The target was a gammaproteobacterial protein containing a methylated-DNA-[protein]-cysteine S-methyltransferase DNA-binding domain. The binder was a 125-residue nanobody, numbered here sequentially along its chain.

Target sequence: MNPEFREAVYQIIAAIPPGKVSSYGAVARQAGFPHHARFVGRLMSQLPEDTRLPWHRVLRSDRHIALVGTPAGQIQIQRLRDENIPVINDRVPKPYFLVPQ

Starting nanobody: DVQLVESGGGLVQAGGSLRLSCAASGFTSSNGEMYWGRQAPGKGREWVSGITLIEGVTAYASSVKGRFTISRDNAKNTLYLQMNNLKPEDTALYYCAKGPFLVGDISDLDEYAYWGQGTQVTVSS

A model of the two together, with the target as the first chain:
């Protein structure tokens, strides 16, 4: 994995403010590698459960919660709702996204 | 290497109970997620229940919610599935798995998880 890409991805995720979300594709584009959305997902799969990164603020580009039905998905939904971001039919509405998907 | 060994399966009549165990070894971190899956004859694999390894957050498939309980004994590094009010449709090979905490934007959970060989559960009417 390219170390510049990993560092950029984590910095971009860390900068997502409370109350807003981004997508795997948007993070990849901001990191300078617009075709690397799946590698963003892979990098996030390497995070420990007790990470301080706000991984819950990263969704699929179609606005769905990727982990629906799993324990991590339940954590993600609850954390989003604690920040006053609604999750409706396993999706977050478009106004909560920082950048166009 | 991660090793996962399931036990506790068997033949049981509908309405009965079984407790499955998964002895885990070969990983040095309590980080991640463990889960139970099952595969019925002629069907694809179905995720059944999972638990996170630090906070202990649990989730269940709708088909088993209220009947099955996942738990973990950290001292024994053992995952459990208590199965109550069993139905013939619960008949399957049950396996435990260990994966990273975020099995996120991934269409194939198998790619990132370690698997046991499974234990057979057969529920008769």
């Amino acid at each position: 994995m390219n170390p510049e890409f990993r560092e950029a991805v984590y910095q971009i995720i860390a900068a997502i403010p409370p109350g807003k979300v981004s997508s795997y594709g948007a993070v990849a584009r901001q990191a300078g590698f617009p075709h690397h959305a799946r590698f963003v997902g892979r990098l996030m799969s390497q995070l420990p459960e007790d990470t301080r990164l706000p991984w819950h603020r990263v969704l699929r580009s179609d606005r769905h919660i990727a982990l629906v039905g799993t324990p991590a998905g339940q954590i993600q939904i609850q954390r989003l709702r604690d920040e006053n971001i609604p999750v409706i039919n396993d999706r977050v509405p478009k106004p909560y996204f920082l950048v166009p998907q | 290497d991660v090793q996962l060994v399931e036990s506790g399966g068997g033949l049981v009549q509908a309405g009965g109970s079984l407790r499955l165990s998964c002895a885990a070894s070969g990983f040095t971190s309590s980080n991640g997620e463990m889960y139970w899956g099952r595969q019925a004859p002629g069907k694809g694999r179905e995720w059944v229940s999972g638990i996170t390894l630090i906070e202990g957050v649990t989730a269940y498939a709708s088909s088993v919610k209220g009947r099955f309980t996942i738990s973990r004994d950290n001292a024994k590094n053992t995952l459990y599935l208590q199965m109550n009010n069993l139905k013939p449709e619960d008949t399957a090979l049950y396996y435990c798995a260990k994966g990273p905490f975020l099995v996120g934007d991934i269409s194939d959970l198998d790619e990132y998880a370690y698997w046991g060989q499974g234990t057979q559960v057969t529920v008769s009417s």

The target's site combined an acidic loop (Glu49, Asp50), a largely hydrophobic surface (Met44, Trp55, Leu67, Pro71, Ala72, Ile75) and the basic residues Arg42, Arg60 and Arg79. The nanobody's CDR2 met the acidic loop and target Pro71, while CDR3 covered the area around target Trp55. All structures and binding outcomes were computational estimates, and none was measured. Each variant was made from the incumbent, the best nanobody up to that point.

## Variant 1

What Glu33→Ile + Ile54→Lys + Leu102→Val did was reduce predicted binding. In the starting design, Glu33 had touched target Pro71, Ile54 the acidic loop, and Leu102 target Met44, Leu47 and Trp55. The variant had no reliable pose, so the loss could not be traced to any one contact.

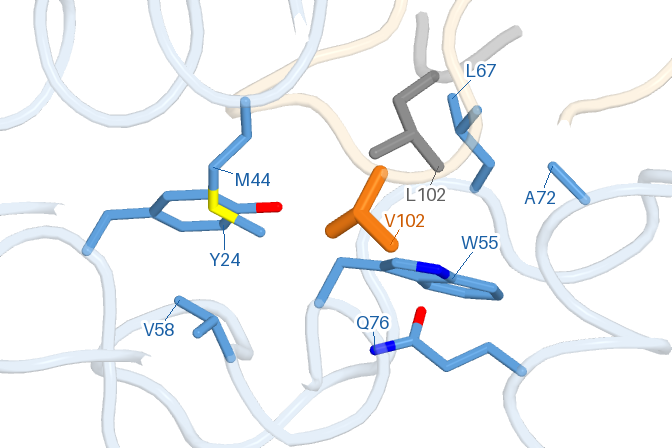
Leu102→Val near target Met44, Trp55 and Leu67, with the old side chain gray, the new one orange and target residues blue. Each close-up shows one of several predicted models, with close polar atoms joined by dashes; only those that persist from model to model count as bonds in the text.

## Variant 2

Given Ile54→Val + Thr58→Arg + Phe101→Tyr, the variant was expected to fall far short of the incumbent in binding. Thr58 had only grazed the target, but Phe101 had packed among target Glu49, Trp55, Ala72 and Ile75. An added hydroxyl may have suited that mostly nonpolar spot poorly, though no dependable pose was available to confirm it.

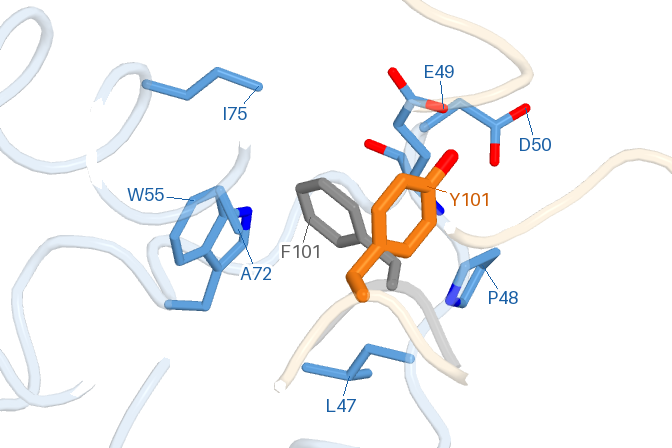
Phe101→Tyr laid onto the incumbent's pose, near target Glu49, Trp55, Ala72 and Ile75.

## Variant 3

In the Thr58→Val + Ala59→Asn variant, the modelled hold on the target was much weaker, and the binder's placement was uncertain. Ala59 had rested against target Thr70 and Pro71, where a larger, polar asparagine may not have fitted.

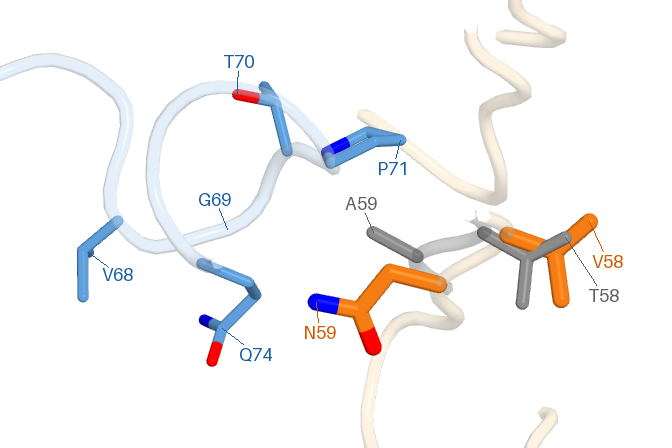
Thr58→Val + Ala59→Asn beside target Thr70, Pro71 and Gln74.

## Variant 4

The Asn31→Ser + Glu55→Arg + Phe101→Tyr variant looked like a large step backward in predicted binding and gave no trustworthy pose. Asn31 had touched target Pro48, and Glu55 target Glu49. Tyrosine at 101 was shared with variant 2, making it a suspect, although it was not isolated.

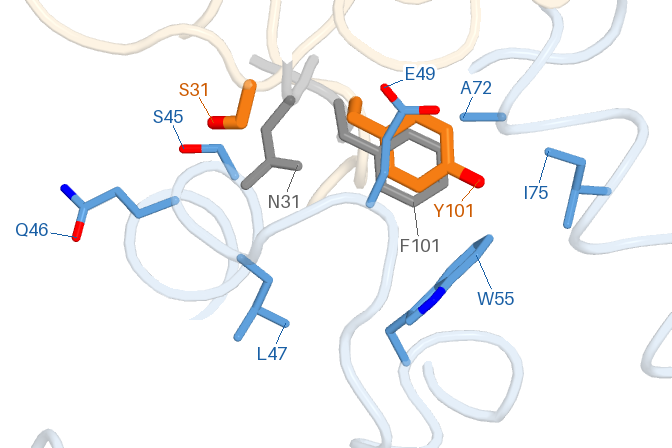
Asn31→Ser + Phe101→Tyr with target Ser45, Glu49, Trp55 and Ile75.

## Variant 5

Introducing Gly104→Ile gave essentially no shift in predicted binding. Glycine had skimmed target Tyr24, Ala66 and Leu67, whereas isoleucine packed against target Tyr24 and Gly41. There was apparently room for a side chain but little reward, and the change was not kept.

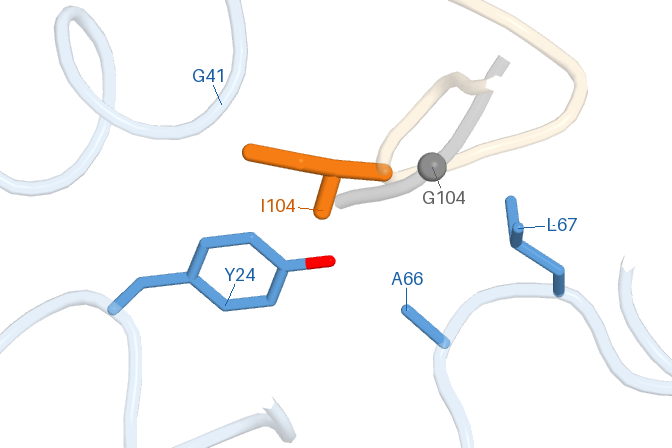
Gly104→Ile beside target Tyr24 and Gly41.

## Variant 6

With Val57→Ile + Gly104→Val in place, computed binding stayed about level. Ile57 met target Pro71 and Ile75 just as valine had, and Val104 reached target Tyr24 and Gly41. Extra hydrophobic bulk again seemed merely tolerated, and the starting design remained the incumbent.

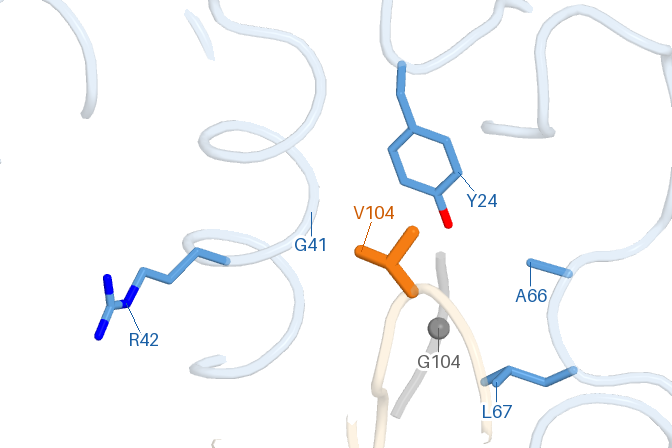
Gly104→Val near target Tyr24, Gly41 and Arg42.

## Variant 7

What Ile54→Leu + Leu102→Val did was boost predicted binding, and both changes were carried forward. Leu54 kept the backbone hydrogen bond to target Glu49 and the packing along the acidic loop. The shorter Val102 held target Met44 and Trp55 but gave up Leu47. These contacts did not explain the gain, though either residue may have fitted more comfortably. Valine's presence here suggested that variant 1 had suffered from its other changes.

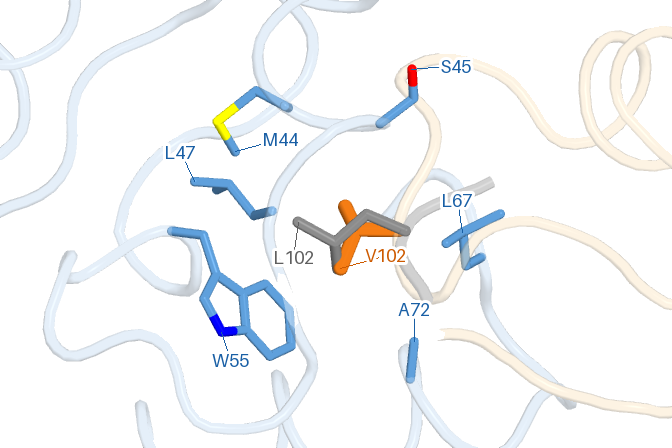
Leu102→Val among target Met44, Leu47 and Trp55.

## Variant 8

Given Glu55→Arg, the variant was expected to surpass the incumbent in binding, and it took over. Arg55 retained the backbone hydrogen bond to target Glu49, packed against that residue and added a hydrogen bond to its backbone, while binder Leu53 lost its own bond to Glu49. Replacing a negative charge with a positive one beside the acidic loop probably outweighed both that loss and the nearness of target Arg79. The result also deepened the suspicion of Tyr101 in variant 4.

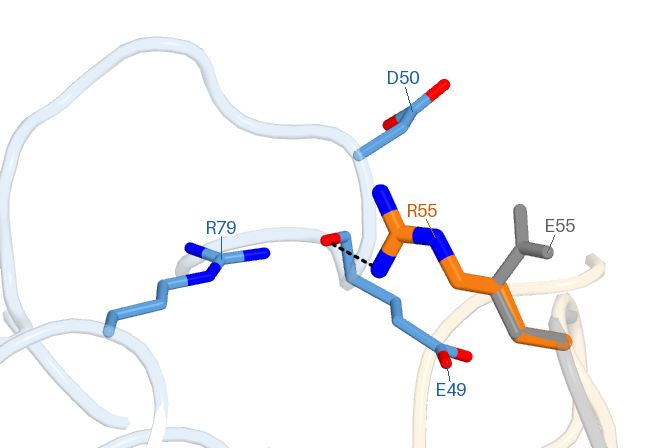
Glu55→Arg with target Glu49, Asp50 and Arg79.

## Variant 9

In the Val102→Phe + Asp108→Glu + Tyr112→Phe variant, the predicted hold was weaker. Phe102 added target Tyr24 and Leu67 to valine's contacts, but its ring may have crowded the site. Phe112 kept target Arg42 and lost Ser45, another possible cost. Neither acid at binder position 108 made steady contact.

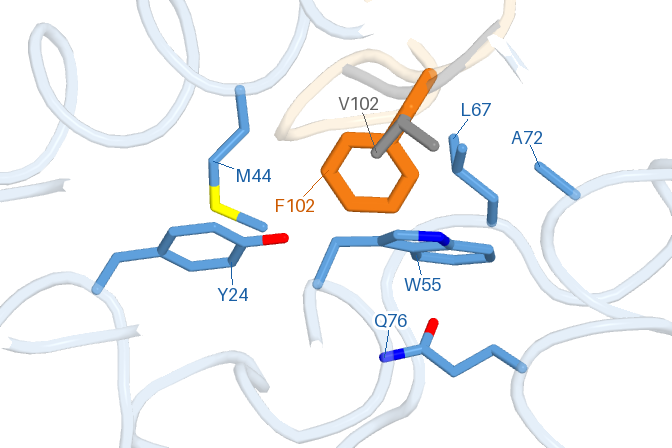
Val102→Phe among target Tyr24, Met44, Trp55 and Leu67.

## Variant 10

The Gly50→Leu + Ile106→Tyr + Tyr112→Phe variant looked like a major setback for modelled binding, with no credible pose. Binder Gly50 had brushed target Pro71, and Ile106 had leaned on target Leu67. Either enlargement could have caused crowding, and removing the Tyr112 hydroxyl may also have contributed.

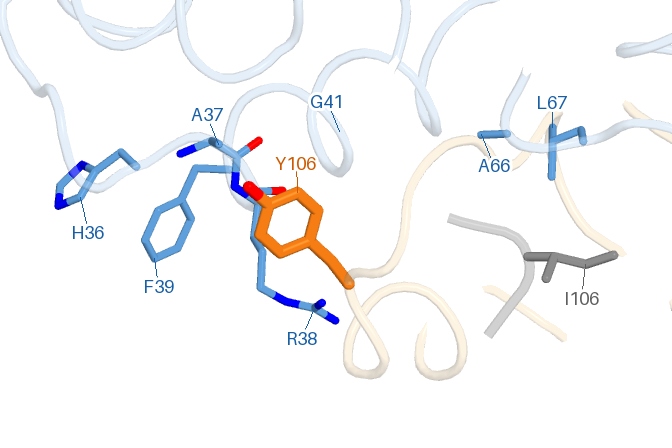
Ile106→Tyr laid onto the incumbent's pose, near target Arg38, Ala66 and Leu67.

## Variant 11

Introducing Val102→Pro + Val103→Leu brought a steep decline in predicted binding. Pro102 still met target Met44 and Trp55, and Leu103 still met target Leu67. Elsewhere, Arg55 gained contact with target Asp50, but Trp47 lost target Pro71, Tyr112 lost target Ser45, and Thr58 lost a backbone hydrogen bond to target Gln74. Proline's rigid backbone or leucine's bulk may have shifted how the whole binder sat.

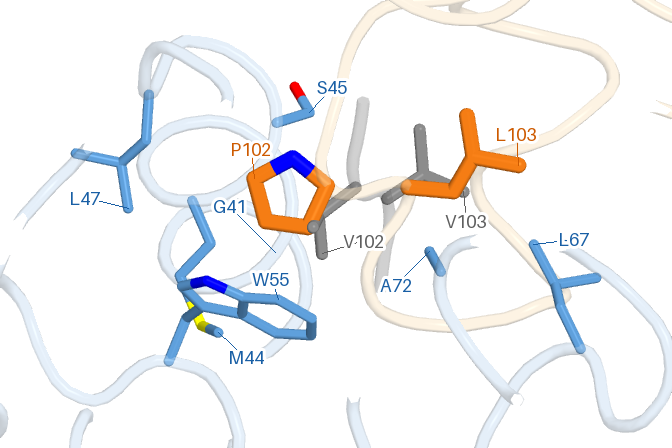
Val102→Pro + Val103→Leu near target Met44, Trp55 and Leu67.

## Variant 12

With Asn31→Ile + Leu54→Gln in place, computed binding fell sharply. Ile31 stayed against target Pro48, and Gln54 kept leucine's contacts while adding hydrogen bonds to target Asp50. The contacts did not account for the fall, although new hydrogen bonds do not always repay the cost of stripping water from polar groups.

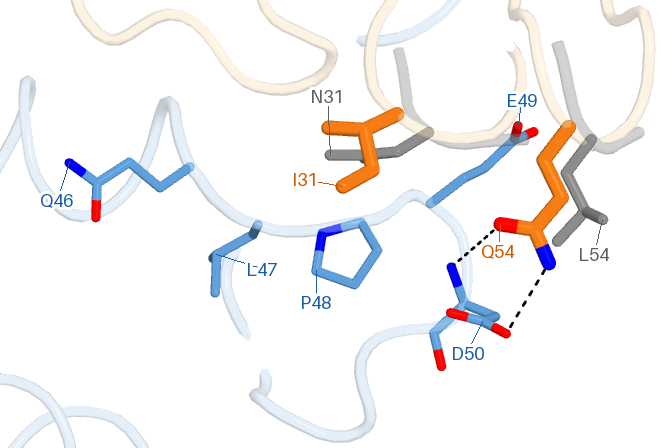
Asn31→Ile + Leu54→Gln along target Pro48, Glu49 and Asp50.

## Variant 13

What Thr58→His + Asp105→Arg + Ile106→Met did was improve predicted binding, and all three entered the incumbent. Met106 kept target Leu67 and reached Thr70. Yet His58 gave up the backbone hydrogen bond to target Gln74, and Arg105 lost aspartate's salt bridge to target Arg60, only grazing Ala66 and Leu67. The flexible methionine's wider packing may have helped, but no change could be credited separately.

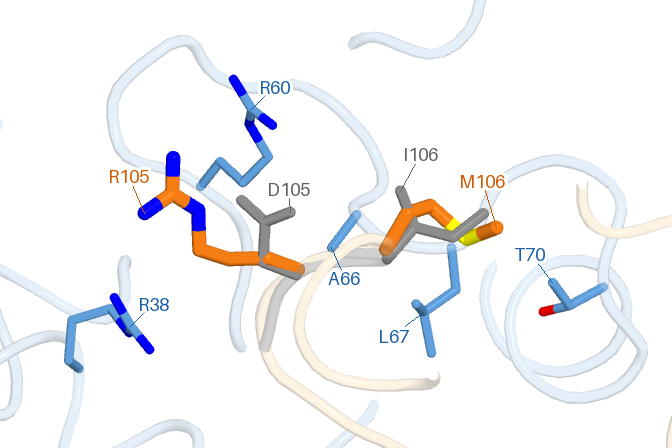
Asp105→Arg + Ile106→Met near target Arg60, Leu67 and Thr70.

## Variant 14

Given Phe101→Arg, the variant was expected to bind far less well than the incumbent. Arginine kept target Glu49 and Trp55 but lost Ala72 and Ile75. Val102 also came away from target Met44 and Trp55, and Met106 from target Thr70. New hydrogen bonds, from the Arg101 backbone to target Ser45 and from Tyr112 to target Arg42, did not compensate. This single change suggested that the phenyl ring anchored CDR3's hydrophobic packing.

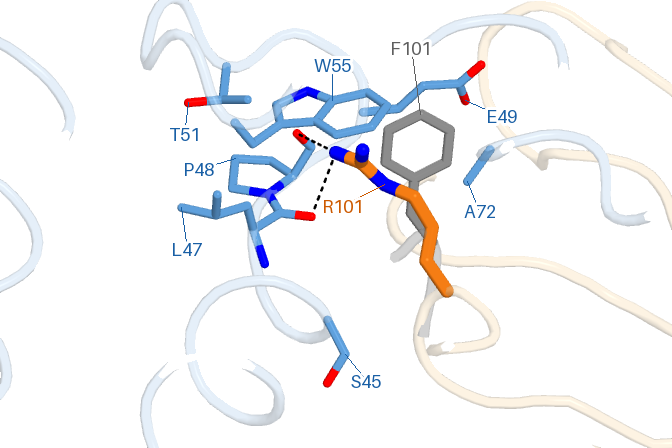
Phe101→Arg among target Ser45, Glu49, Trp55 and Ala72.

## Variant 15

In the Thr52→Glu + Met106→Trp variant, the modelled hold was much weaker and the pose unresolved. Thr52 had hydrogen-bonded to target Glu49, so glutamate probably set like charges together. Tryptophan may also have been too bulky for methionine's place against target Leu67 and Thr70.

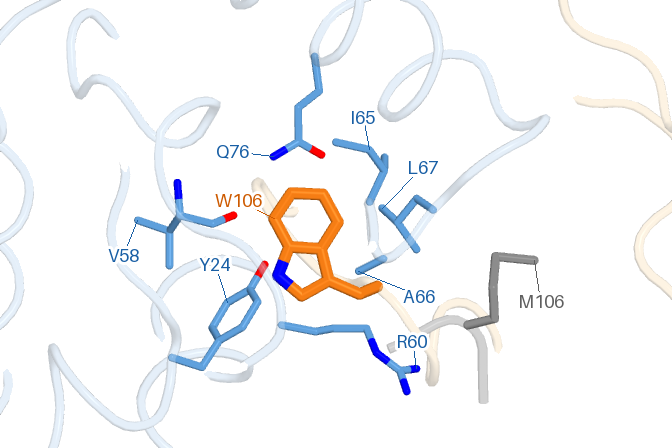
Met106→Trp laid onto the incumbent's pose, near target Tyr24, Arg60 and Leu67.

## Variant 16

The Ile51→Phe + Thr52→His variant looked far worse in predicted binding and could not be placed reliably. Ile51 had scarcely reached target Pro71, whereas Thr52 had packed against both target Glu49 and Pro71. As in variant 15, a larger residue may have disrupted threonine's fit, though Phe51 could also have distorted CDR2.

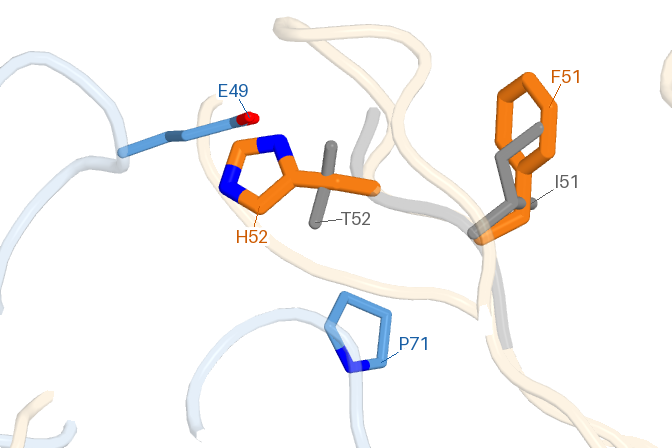
Ile51→Phe + Thr52→His laid onto the incumbent's pose, beside target Glu49 and Pro71.

## Variant 17

Introducing Leu54→Arg + Gly104→Arg produced a decline in predicted binding. Arg54 added a salt bridge to target Asp50, and Arg104 packed against target Tyr24, Arg38 and Gly41, but Met106 lost target Thr70. That loss, or a positive charge beside target Arg38, may have outweighed the additions.

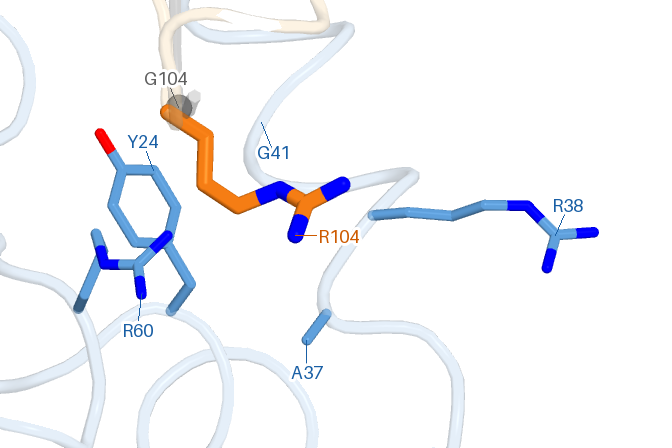
Gly104→Arg beside target Tyr24, Arg38 and Gly41.

## The resulting design

Variant 13 was the best overall and was predicted to bind far better than the start, with a confidently modelled interface. It carried Ile54→Leu + Glu55→Arg + Thr58→His + Leu102→Val + Asp105→Arg + Ile106→Met.

Final nanobody: DVQLVESGGGLVQAGGSLRLSCAASGFTSSNGEMYWGRQAPGKGREWVSGITLLRGVHAYASSVKGRFTISRDNAKNTLYLQMNNLKPEDTALYYCAKGPFVVGRMSDLDEYAYWGQGTQVTVSS

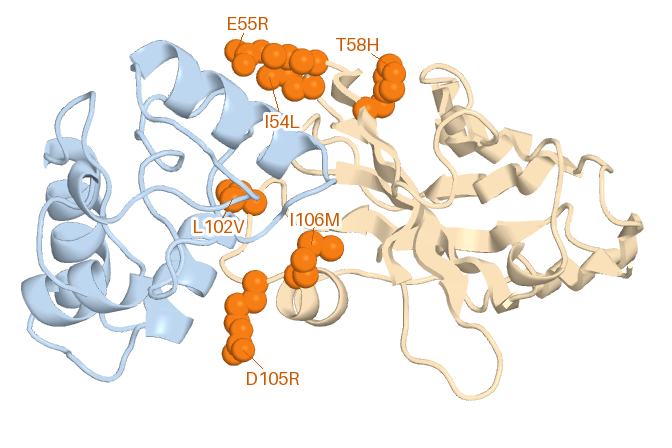
The final complex, with the target pale blue, the binder pale orange and side chains that differ from the start as orange spheres.

The predictions favored a hydrophobic CDR3: Phe101 against target Trp55, Ala72 and Ile75, a compact Val102 against target Met44 and Trp55, and Val103 and Met106 on target Leu67. Tyr112 flanked these at target Arg42 and Ser45, while binder Trp47, Val57 and a small Ala59 covered target Pro71. At the acidic loop, the preferred binder residues were a small hydrogen-bonding Thr52, an aliphatic Leu54 and a positive Arg55, the only change that improved predicted binding by itself.

The clearest thing to avoid was trading Phe101 for a charged side chain. Tyrosine at 101, larger residues at 52 or 59, polar residues at 54, proline or phenylalanine at 102, and phenylalanine at 112 also fared badly, though always alongside other changes. Hydrophobic bulk at 104 earned nothing, and extra hydrogen bonds or salt bridges were no guarantee of stronger predicted binding.